Client: The target is a nuclear transport factor 2 family protein from Alphaproteobacteria: MPDNTVAENVRAAVQFYLDALYFGDVEGFRAVFHPRAQLYSATDGKLVNLNVNAYLDLVANRPSPQEKGDERQDEILALSVASPTTAHARVRDVYLPKRFIDDLTFVLVDGKWQIVSKVWHFDL

The starting design is an antibody Fv: VH: QVQLVQSGAEVKKPGSSVKVSCKASGGIFTDYYISWVRQAPGQGLEWMGRIDLKDGKTNYAQKFQGRVTITADKSTSTAYMELSSLRSEDTAVYYCARSNPKEPYLGNTLDYWGQGTLVTVSS VL: DIQMTQSPSSVSASVGDRVTITCRASQGILDYLAWYQQTPGKAPKLLIYAASNLRSGVPSRFSGSGSGTDFTLTISSLQPEDFATYYCQQVLIKPFTFGPGTKVDIK

Folding the sequences together gives this model.
């Protein structure tokens, strides 16, 4: 008997994240990120660390990819459900001319899959 | 043409408060943030806090939390910064400055500045 | 808070000289770095945003470079009006801290 799988629920959360990126949806990010999430990158060899509030401020202080006219080029590259409460996704997305790979770690808290970690790298 | 015009110089006693105004013209007032930056004599620039002119939300540097209040009046296109419990080390030029979150890549950068308001705290 | 440092604290230079000013952040800030010029008695003026983008109306002798933690402002051929103090500012994470400034004086 087929069930609605945990993987489908995580995929829906990842798709919601990608939509929030493209449209610059600050409230969407607030919903899909856990409030205690941490975001990291060392694209230029120097560690960047943002909390959720700092990231939402960045989103609010720039035109979205949609407002800039960027062609939407996002993709789920990998998705793994490691346990009943943990999952990981790797995605491609753009804020042109920057092209991103994001690694997202999810936890299931209060029935919601929420991002607790984002690690990214971009190329020009 | 964008312009930020500030109120005149003030002399204050320790323990009192000062309220500096910043009248903005040019553009739609609520599209912007207004930040306050101070500069003690012979010293560098110090970011104090800002207000989102659309919804009135404020953010303050921790050093000024509890002493600074930033407000705005949409009807007069004016932002205000009030600093309480003044001390001699609060003697500085206080600047208002604008950022425009809708400009690509400018973000939190301060693209227009007021002329500055000297506040002198002396006993 | 993100600490910003600048080097040198001052430089004596002649008209026509190439001047290089550096700015360093205590953590990675990508390209979220602005440069300002302040002449004596006046408000700061934005020169460069996003580390390398020249503000409209700023002379092309000014340029910015860098990413991460290390940034450079260069004046390719110093002019009389360029004698001023230069500040960097990180604009990634509140509070948006400034560097301590670099004073460019006449030699």
């Amino acid at each position: 008997m087929p069930d609605n799988t945990v993987a489908e629920n995580v995929r829906a959360a990842v798709q919601f994240y990608l939509d929030a990126l493209y449209f610059g949806d600050v409230e969407g990010f607030r919903a899909v990120f856990h409030p205690r999430a941490q975001l990291y990158s060392a694209t230029d060899g120097k560690l960047v660390n943002l909390n959720v509030n700092a990231y939402l401020d960045l989103v609010a202080n720039r035109p979205s990819p949609q407002e800039k006219g960027d062609e939407r080029q996002d993709e789920i590259l990998a998705l793994s459900v490691a346990s009943p409460t943990t999952a990981h996704a790797r995605v491609r997305d753009v804020y042109l001319p920057k092209r991103f790979i994001d690694d997202l770690t999810f936890v299931l808290v209060d029935g919601k899959w929420q991002i607790v970690s984002k690690v990214w790298h971009f190329d020009l | 043409q964008v312009q930020l015009v500030q109120s005149g110089a003030e002399v204050k006693k320790p323990g009192s408060s000062v309220k500096v105004s910043c009248k903005a013209s040019g553009g739609i007032f609520t599209d912007y943030y207004i930040s306050w930056v101070r500069q003690a004599p012979g010293q560098g620039l110090e970011w104090m806090g800002r207000i989102d002119l659309k919804d009135g939300k404020t953010n303050y540097a921790q050093k000024f939390q509890g002493r600074v209040t930033i407000t705005a009046d949409k009807s007069t296109s004016t932002a205000y910064m009030e600093l309480s419990s003044l001390r001699s080390e609060d003697t500085a030029v206080y600047y208002c400055a604008r950022s425009n979150p809708k400009e690509p890549y400018l973000g939190n950068t301060l693209d227009y500045w007021g002329q500055g308001t000297l506040v002198t705290v002396s006993s | 808070d993100i600490q910003m440092t600048q080097s040198p604290s001052s430089v004596s230079a002649s008209v026509g000289d190439r001047v290089t000013i550096t700015c360093r952040a205590s953590q990675g800030i990508l390209d979220y770095l602005a440069w300002y010029q302040q002449t004596p008695g006046k408000a700061p003026k934005l020169l460069i945003y996003a580390a390398s983008n020249l503000r409209s109306g700023v002379p092309s002798r000014f340029s910015g470079s860098g990413s991460g933690t290390d940034f450079t402002l260069t004046i390719s051929s110093l002019q009389p009006e360029d004698f001023a103090t230069y500040y960097c500012q990180q604009v990634l994470i509140k509070p948006f801290t400034f560097g301590p400034g670099t004073k460019v004086d006449i030699k």

How does it sit?

Consultant: Every structure and outcome here is computed, not measured. Numbering is sequential along each chain; antibody residues are marked VH or VL, and unmarked ones are the target's.

On a target helix, VH Arg50 and VL Lys94 form salt bridges with Asp57. VH Tyr33 and VH Asn108 hydrogen-bond to Asn61, while VH Pro101 rests against it. VL Leu30, VL Tyr32, VL Leu92 and VL Ile93 cover a hydrophobic patch comprising Val48, Leu50 and Leu58. The VL framework reaches loop residues Asp44 and Lys46.

Client: What's the effect of VH p.Arg50Tyr + VH p.Pro101Gly + VL p.Tyr32Ile on binding?

Consultant: Strongly negative, by prediction. VH Tyr50 cannot keep the Asp57 salt bridge, and VH Gly101 loses proline's fit against Asn61 and backbone hydrogen bond with Arg62. VL Ile32 still meets Leu58. The starting design remains the parent, our best so far.

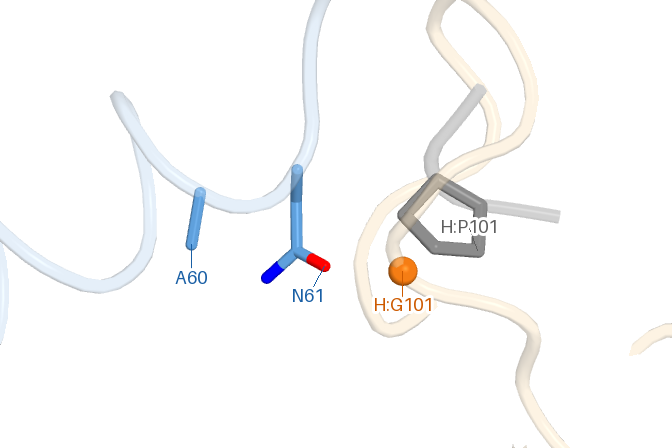
VH p.Pro101Gly beside Ala60 and Asn61, with the old side chain gray, the new orange and target residues blue. Here and below, any dashes link polar atoms that lie close in one sampled model; a bond that most other predictions lack is treated as absent in the text.

Client: Any binding benefit from VH p.Pro104Glu + VL p.Leu30Ile?

Consultant: Yes, a predicted benefit. In CDR-H3, VH Glu104 lies against Tyr95 where proline met Pro63. In CDR-L1, VL Ile30 keeps Val48 and adds hydrophobic Phe122, though VL Ser67 loses its Asp44 hydrogen bond. Either edit could be responsible, and both enter the parent.

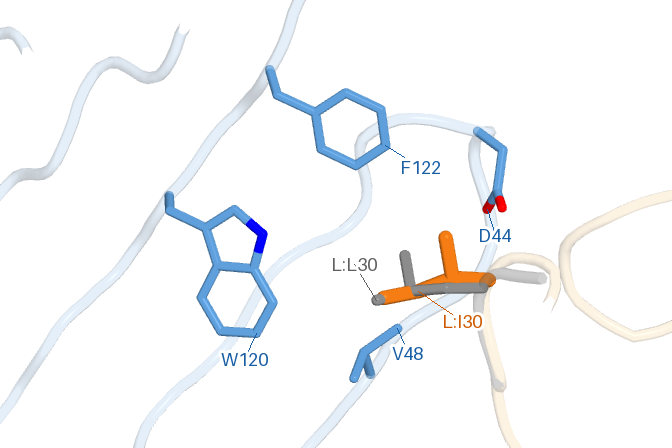
VL p.Leu30Ile with Val48, Trp120 and Phe122.

Client: Relative to that parent, would VH p.Tyr33Leu + VH p.Pro101Ile be expected to raise or lower binding?

Consultant: Lower it, most likely. Both positions still touch Asn61, but leucine cannot supply tyrosine's hydrogen bond. That may outweigh gains elsewhere, including a salt bridge from VH Lys102 to Glu67.

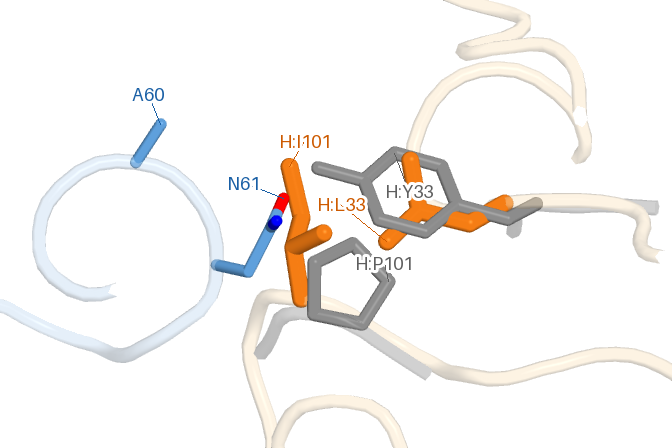
VH p.Tyr33Leu + VH p.Pro101Ile near Ala60 and Asn61.

Client: Summarise the binding consequence of VH p.Tyr33Phe + VH p.Gly107Leu + VL p.Tyr32Ser.

Consultant: Greatly reduced predicted binding. VH Leu107 reaches Asn61 and Arg62, where glycine only grazed Asn61. However, Asn61 loses its hydrogen bonds from VH positions 33 and 108, and the small VL Ser32 lets go of Leu58.

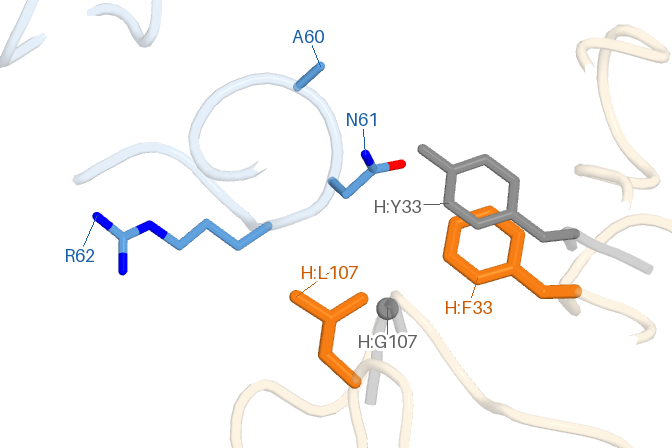
VH p.Tyr33Phe + VH p.Gly107Leu around Ala60, Asn61 and Arg62.

Client: Is the VH p.Pro101Asp + VL p.Tyr32Phe variant predicted to bind more strongly?

Consultant: No, it appears to bind far more weakly. The parent's proline sits against Asn61 and its tyrosine against Leu58. The variant cannot be placed reliably, so its contacts offer no explanation.

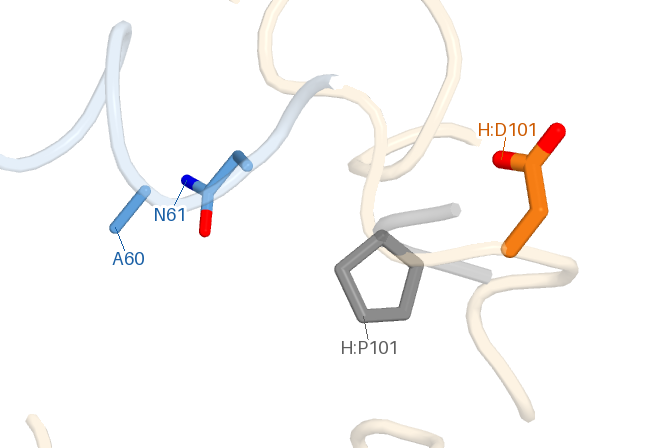
VH p.Pro101Asp overlaid on the parent's pose, by Ala60 and Asn61.

Client: In what direction, if any, would VL p.Gly28Asp + VL p.Phe96Lys move binding?

Consultant: Sharply downward, in the prediction. VL Gly28 shares a backbone hydrogen bond with Leu47, while VL Phe96 only brushes Asp57. The variant's placement is uncertain, but the new charges might disturb the shapes of CDR-L1 and CDR-L3.

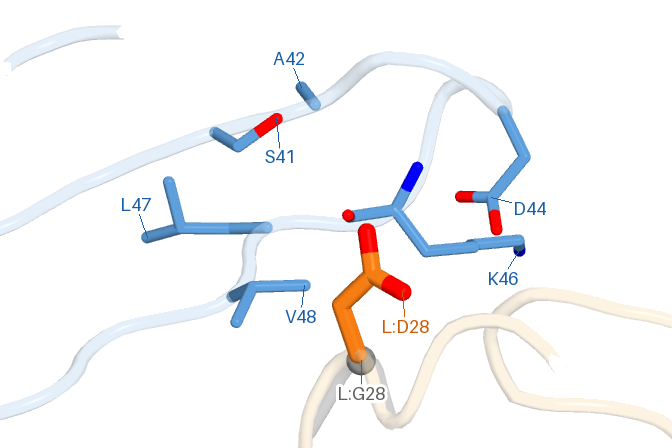
VL p.Gly28Asp overlaid on the parent's pose, by Asp44, Lys46 and Leu47.

Client: What effect does VH p.Pro101Leu + VH p.Glu104Thr + VL p.Gly28Lys have?

Consultant: A very negative one is predicted. In the parent these positions meet Asn61, Tyr95 and the Leu47 backbone, respectively. No dependable arrangement emerges for the variant, leaving the cause open.

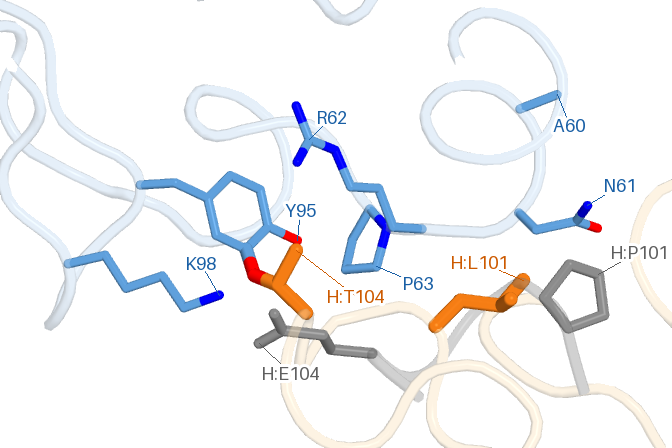
VH p.Pro101Leu + VH p.Glu104Thr with Asn61, Pro63 and Tyr95.

Client: Any benefit from VH p.Pro101Ser + VH p.Asn108Thr + VL p.Leu92Ser?

Consultant: None. It's a large predicted liability. This round replaces VH residues that hold Asn61, and puts a small polar side chain where leucine covered Leu50. Both patches could suffer, though the new contacts are too uncertain to read.

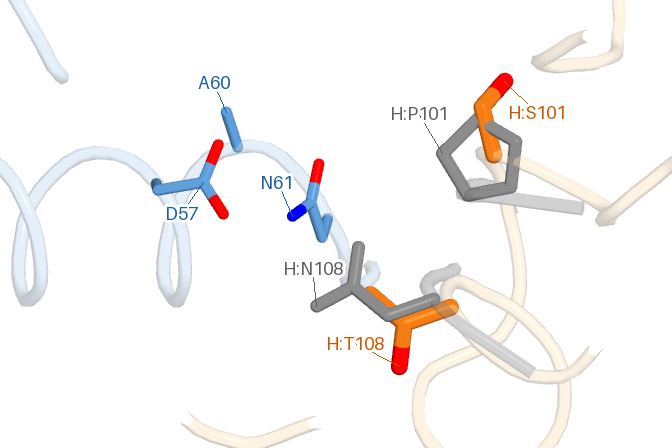
VH p.Pro101Ser + VH p.Asn108Thr overlaid on the parent's pose, by Asp57 and Asn61.

Client: Would VH p.Asn108Gln + VL p.Gly28Arg + VL p.Phe96Met be expected to raise or lower binding?

Consultant: Lower it, most likely by a lot. The longer glutamine may misplace the amide that bonded to Asn61, and arginine may not suit glycine's backbone pairing with Leu47. Without a trustworthy pose, that is conjecture.

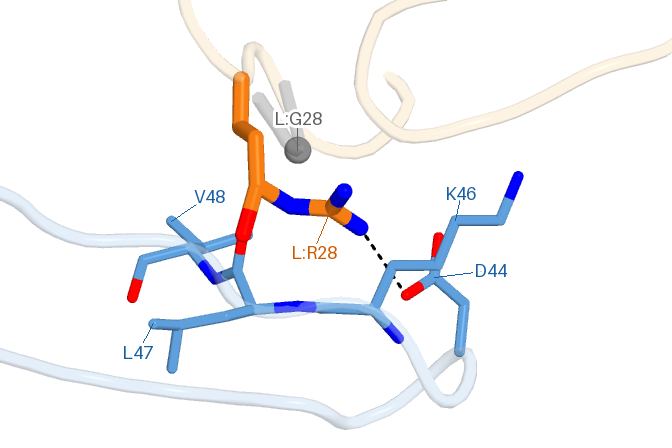
VL p.Gly28Arg near Asp44, Lys46, Leu47 and Val48.

Client: Sum up the consequence of VH p.Tyr33Lys + VL p.Leu92Ile.

Consultant: Enhanced predicted binding. In CDR-H1, VH Lys33 keeps the Asn61 hydrogen bond without an aromatic ring. In CDR-L3, VL Ile92 touches Leu58 as well as Leu50, perhaps fitting that patch more closely. Both carry forward, their contributions unseparated.

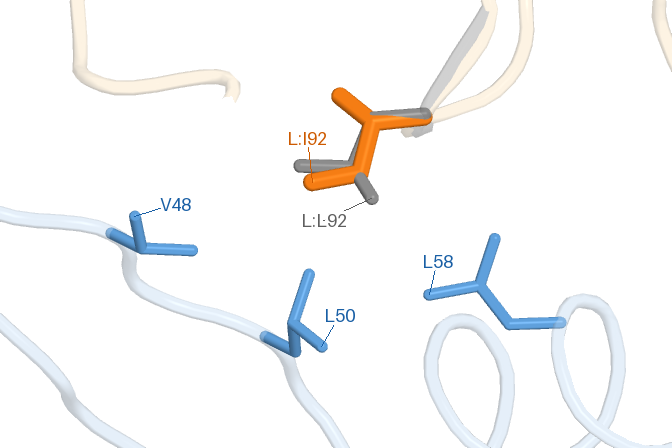
VL p.Leu92Ile among Val48, Leu50 and Leu58.

Client: Is VH p.Leu53Pro + VH p.Lys57Glu + VL p.Ile30Leu predicted to bind more strongly?

Consultant: Yes, it appears to. The restored VL Leu30 keeps Val48 but gives up Phe122. VL Ser67 regains its Asp44 hydrogen bond, while VL Asp31 loses a salt bridge to Lys98. Neither CDR-H2 position steadily touches the target before or after, so contacts don't readily explain the gain. This becomes the parent.

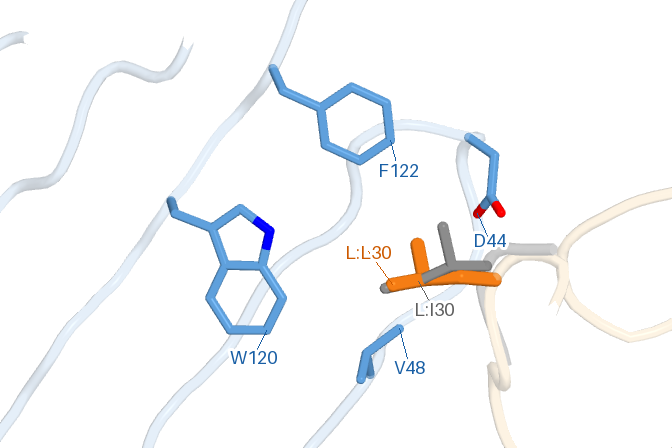
VL p.Ile30Leu with Asp44, Val48 and Phe122.

Client: Which way would VH p.Arg50Asn + VH p.Pro101Asn + VH p.Gly107Thr move binding?

Consultant: Steeply downward, as modelled. VH Asn50 loses the Asp57 salt bridge, and VH Asn101 the backbone bond with Arg62. VH Thr107 bonds to the Asn61 backbone and VH Lys33 switches from Asn61 to Asp57, apparently without compensating.

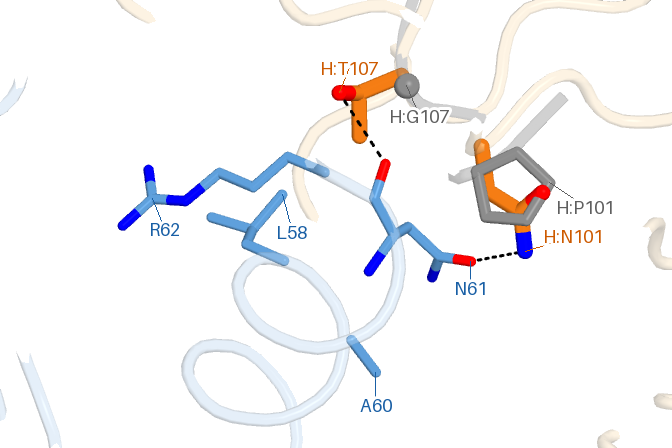
VH p.Pro101Asn + VH p.Gly107Thr around Leu58, Asn61 and Arg62.

Client: Briefly, what's the effect of VH p.Pro101Trp + VL p.Phe96Asn?

Consultant: Strongly negative, as computed. Tryptophan spreads over Asn61, Arg62 and Pro63 but lacks proline's backbone bond. VL Asn96 loses a faint Asp57 contact, and VH Glu104 loses the parent's salt bridge to Lys68. Covering more surface need not mean a better fit.

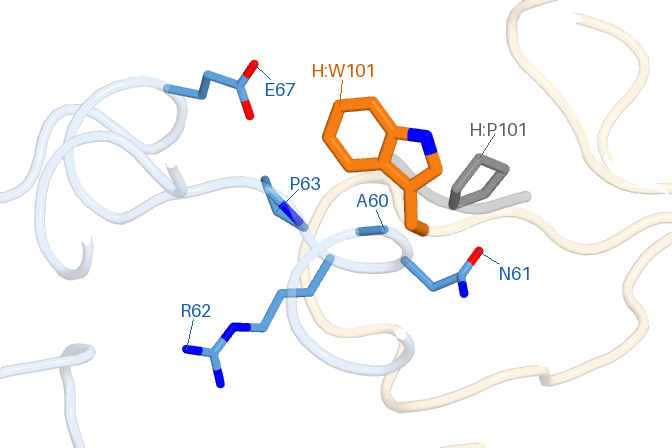
VH p.Pro101Trp with Asn61, Arg62, Pro63 and Glu67.

Client: Does VL p.Ile92Val + VL p.Phe96Glu bring any benefit?

Consultant: None. It's predicted to be a major liability. The antibody sits differently, with the shorter VL Val92 retaining Leu58 but not Leu50. VL Glu96 makes no lasting contact; an acid may be unwelcome where phenylalanine approached Asp57.

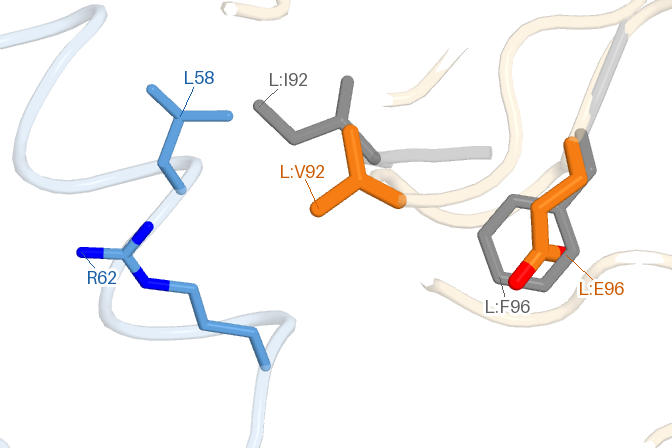
VL p.Ile92Val + VL p.Phe96Glu near Leu58 and Arg62, with the parent overlaid on the variant's pose.

Client: Should we expect VH p.Asn108Leu + VL p.Ile29Asp + VL p.Leu30Ile to raise or lower binding?

Consultant: Lower it substantially, by prediction. VH Leu108 loses asparagine's hold on Asp57 and Asn61, and the pose shifts. Both edited VL residues leave Val48 for Arg62, with VL Asp29 also meeting Phe122. New salt bridges from VL Asp31 seem not to offset the losses, which include VH Arg50's bridge to Asp57.

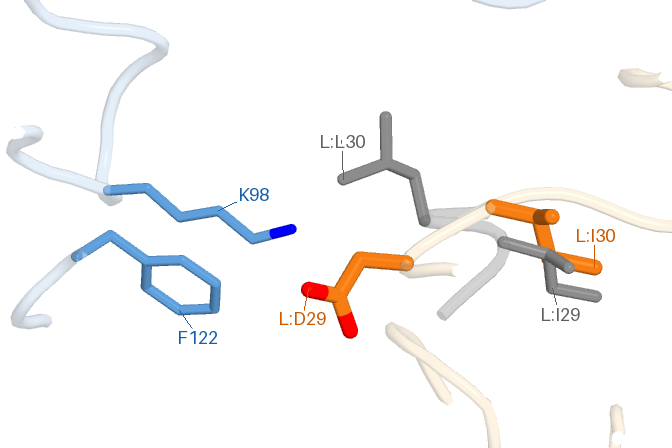
VL p.Ile29Asp + VL p.Leu30Ile near Lys98 and Phe122, with the parent overlaid on the variant's pose.

Client: Summarise what VH p.Pro101Leu + VH p.Tyr105Phe does.

Consultant: Much reduced predicted binding. VH Leu101 still touches Asn61 but loses the Arg62 backbone bond, and VH Phe105 lacks tyrosine's glancing contact with Pro97. Proline's ring may be holding CDR-H3 in shape.

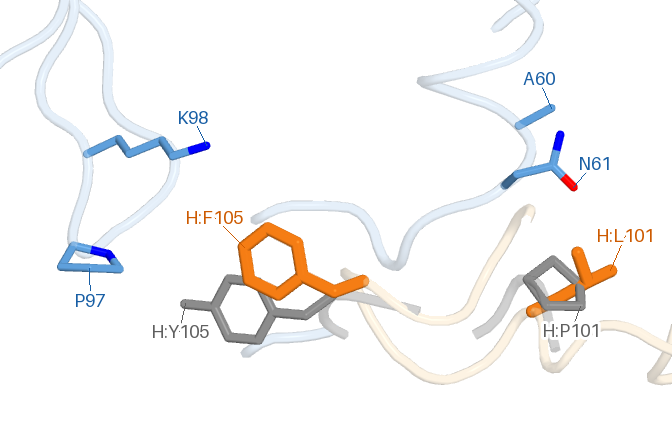
VH p.Pro101Leu + VH p.Tyr105Phe with Asn61, Pro97 and Lys98.

Client: Is VH p.Gly107Asp + VL p.Gly28Tyr + VL p.Ile93Leu predicted to bind more strongly?

Consultant: No, it appears far weaker. The parent's glycines lie by Asn61 and Leu47, and its isoleucine on Leu50. Added side chains could crowd the interface, but the variant's position is too doubtful to tell.

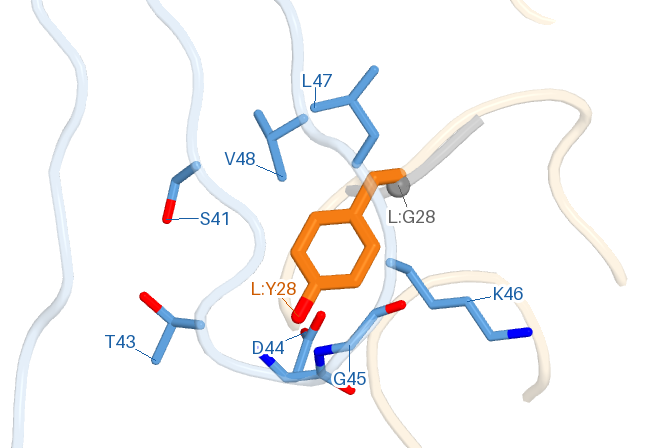
VL p.Gly28Tyr overlaid on the parent's pose, by Asp44, Lys46 and Leu47.

Client: Which design comes out best?

Consultant: The one carrying VH p.Tyr33Lys + VH p.Leu53Pro + VH p.Lys57Glu + VH p.Pro104Glu + VL p.Leu92Ile. It has a confidently modelled interface and is predicted to bind far better than the start: VH: QVQLVQSGAEVKKPGSSVKVSCKASGGIFTDYKISWVRQAPGQGLEWMGRIDPKDGETNYAQKFQGRVTITADKSTSTAYMELSSLRSEDTAVYYCARSNPKEEYLGNTLDYWGQGTLVTVSS VL: DIQMTQSPSSVSASVGDRVTITCRASQGILDYLAWYQQTPGKAPKLLIYAASNLRSGVPSRFSGSGSGTDFTLTISSLQPEDFATYYCQQVIIKPFTFGPGTKVDIK

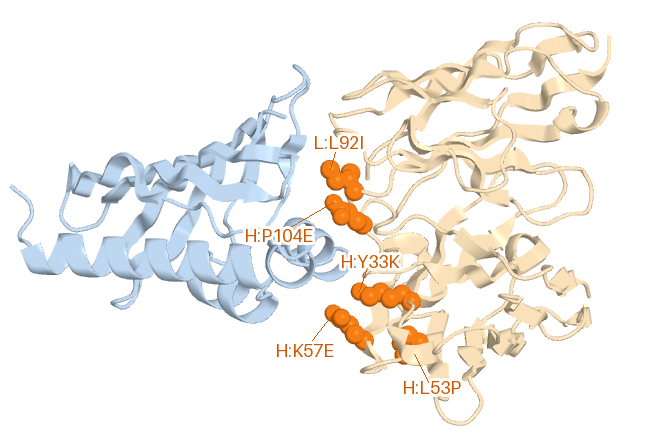
The final complex, with the target pale blue, the antibody pale orange and side chains differing from the start as orange spheres.

Client: So what does this target want from a binder?

Consultant: The predictions favor polar partners along the helix: positive VH Arg50 and VL Lys94 for Asp57, the short amide of VH Asn108 by Asp57 and Asn61, and a hydrogen-bond donor, lysine or tyrosine, at VH position 33. VH Pro101 pairs with the Arg62 backbone, while VH Lys102 and VH Glu104 complement Glu67 and Lys68.

Over Val48, Leu50 and Leu58, they favor leucine or isoleucine at VL positions 30 and 92, alongside VL Tyr32 and VL Ile93. VL Gly28 and the nearby framework hold the loop from Asp44 to Leu47.

They disfavor replacing VH Arg50, VH Pro101, VH Asn108 or VL Tyr32, adding side chains at VL Gly28 or VH Gly107, and changing VL Phe96, despite its minimal contact. Every round combines edits, so each of these preferences is an inference from the overall pattern.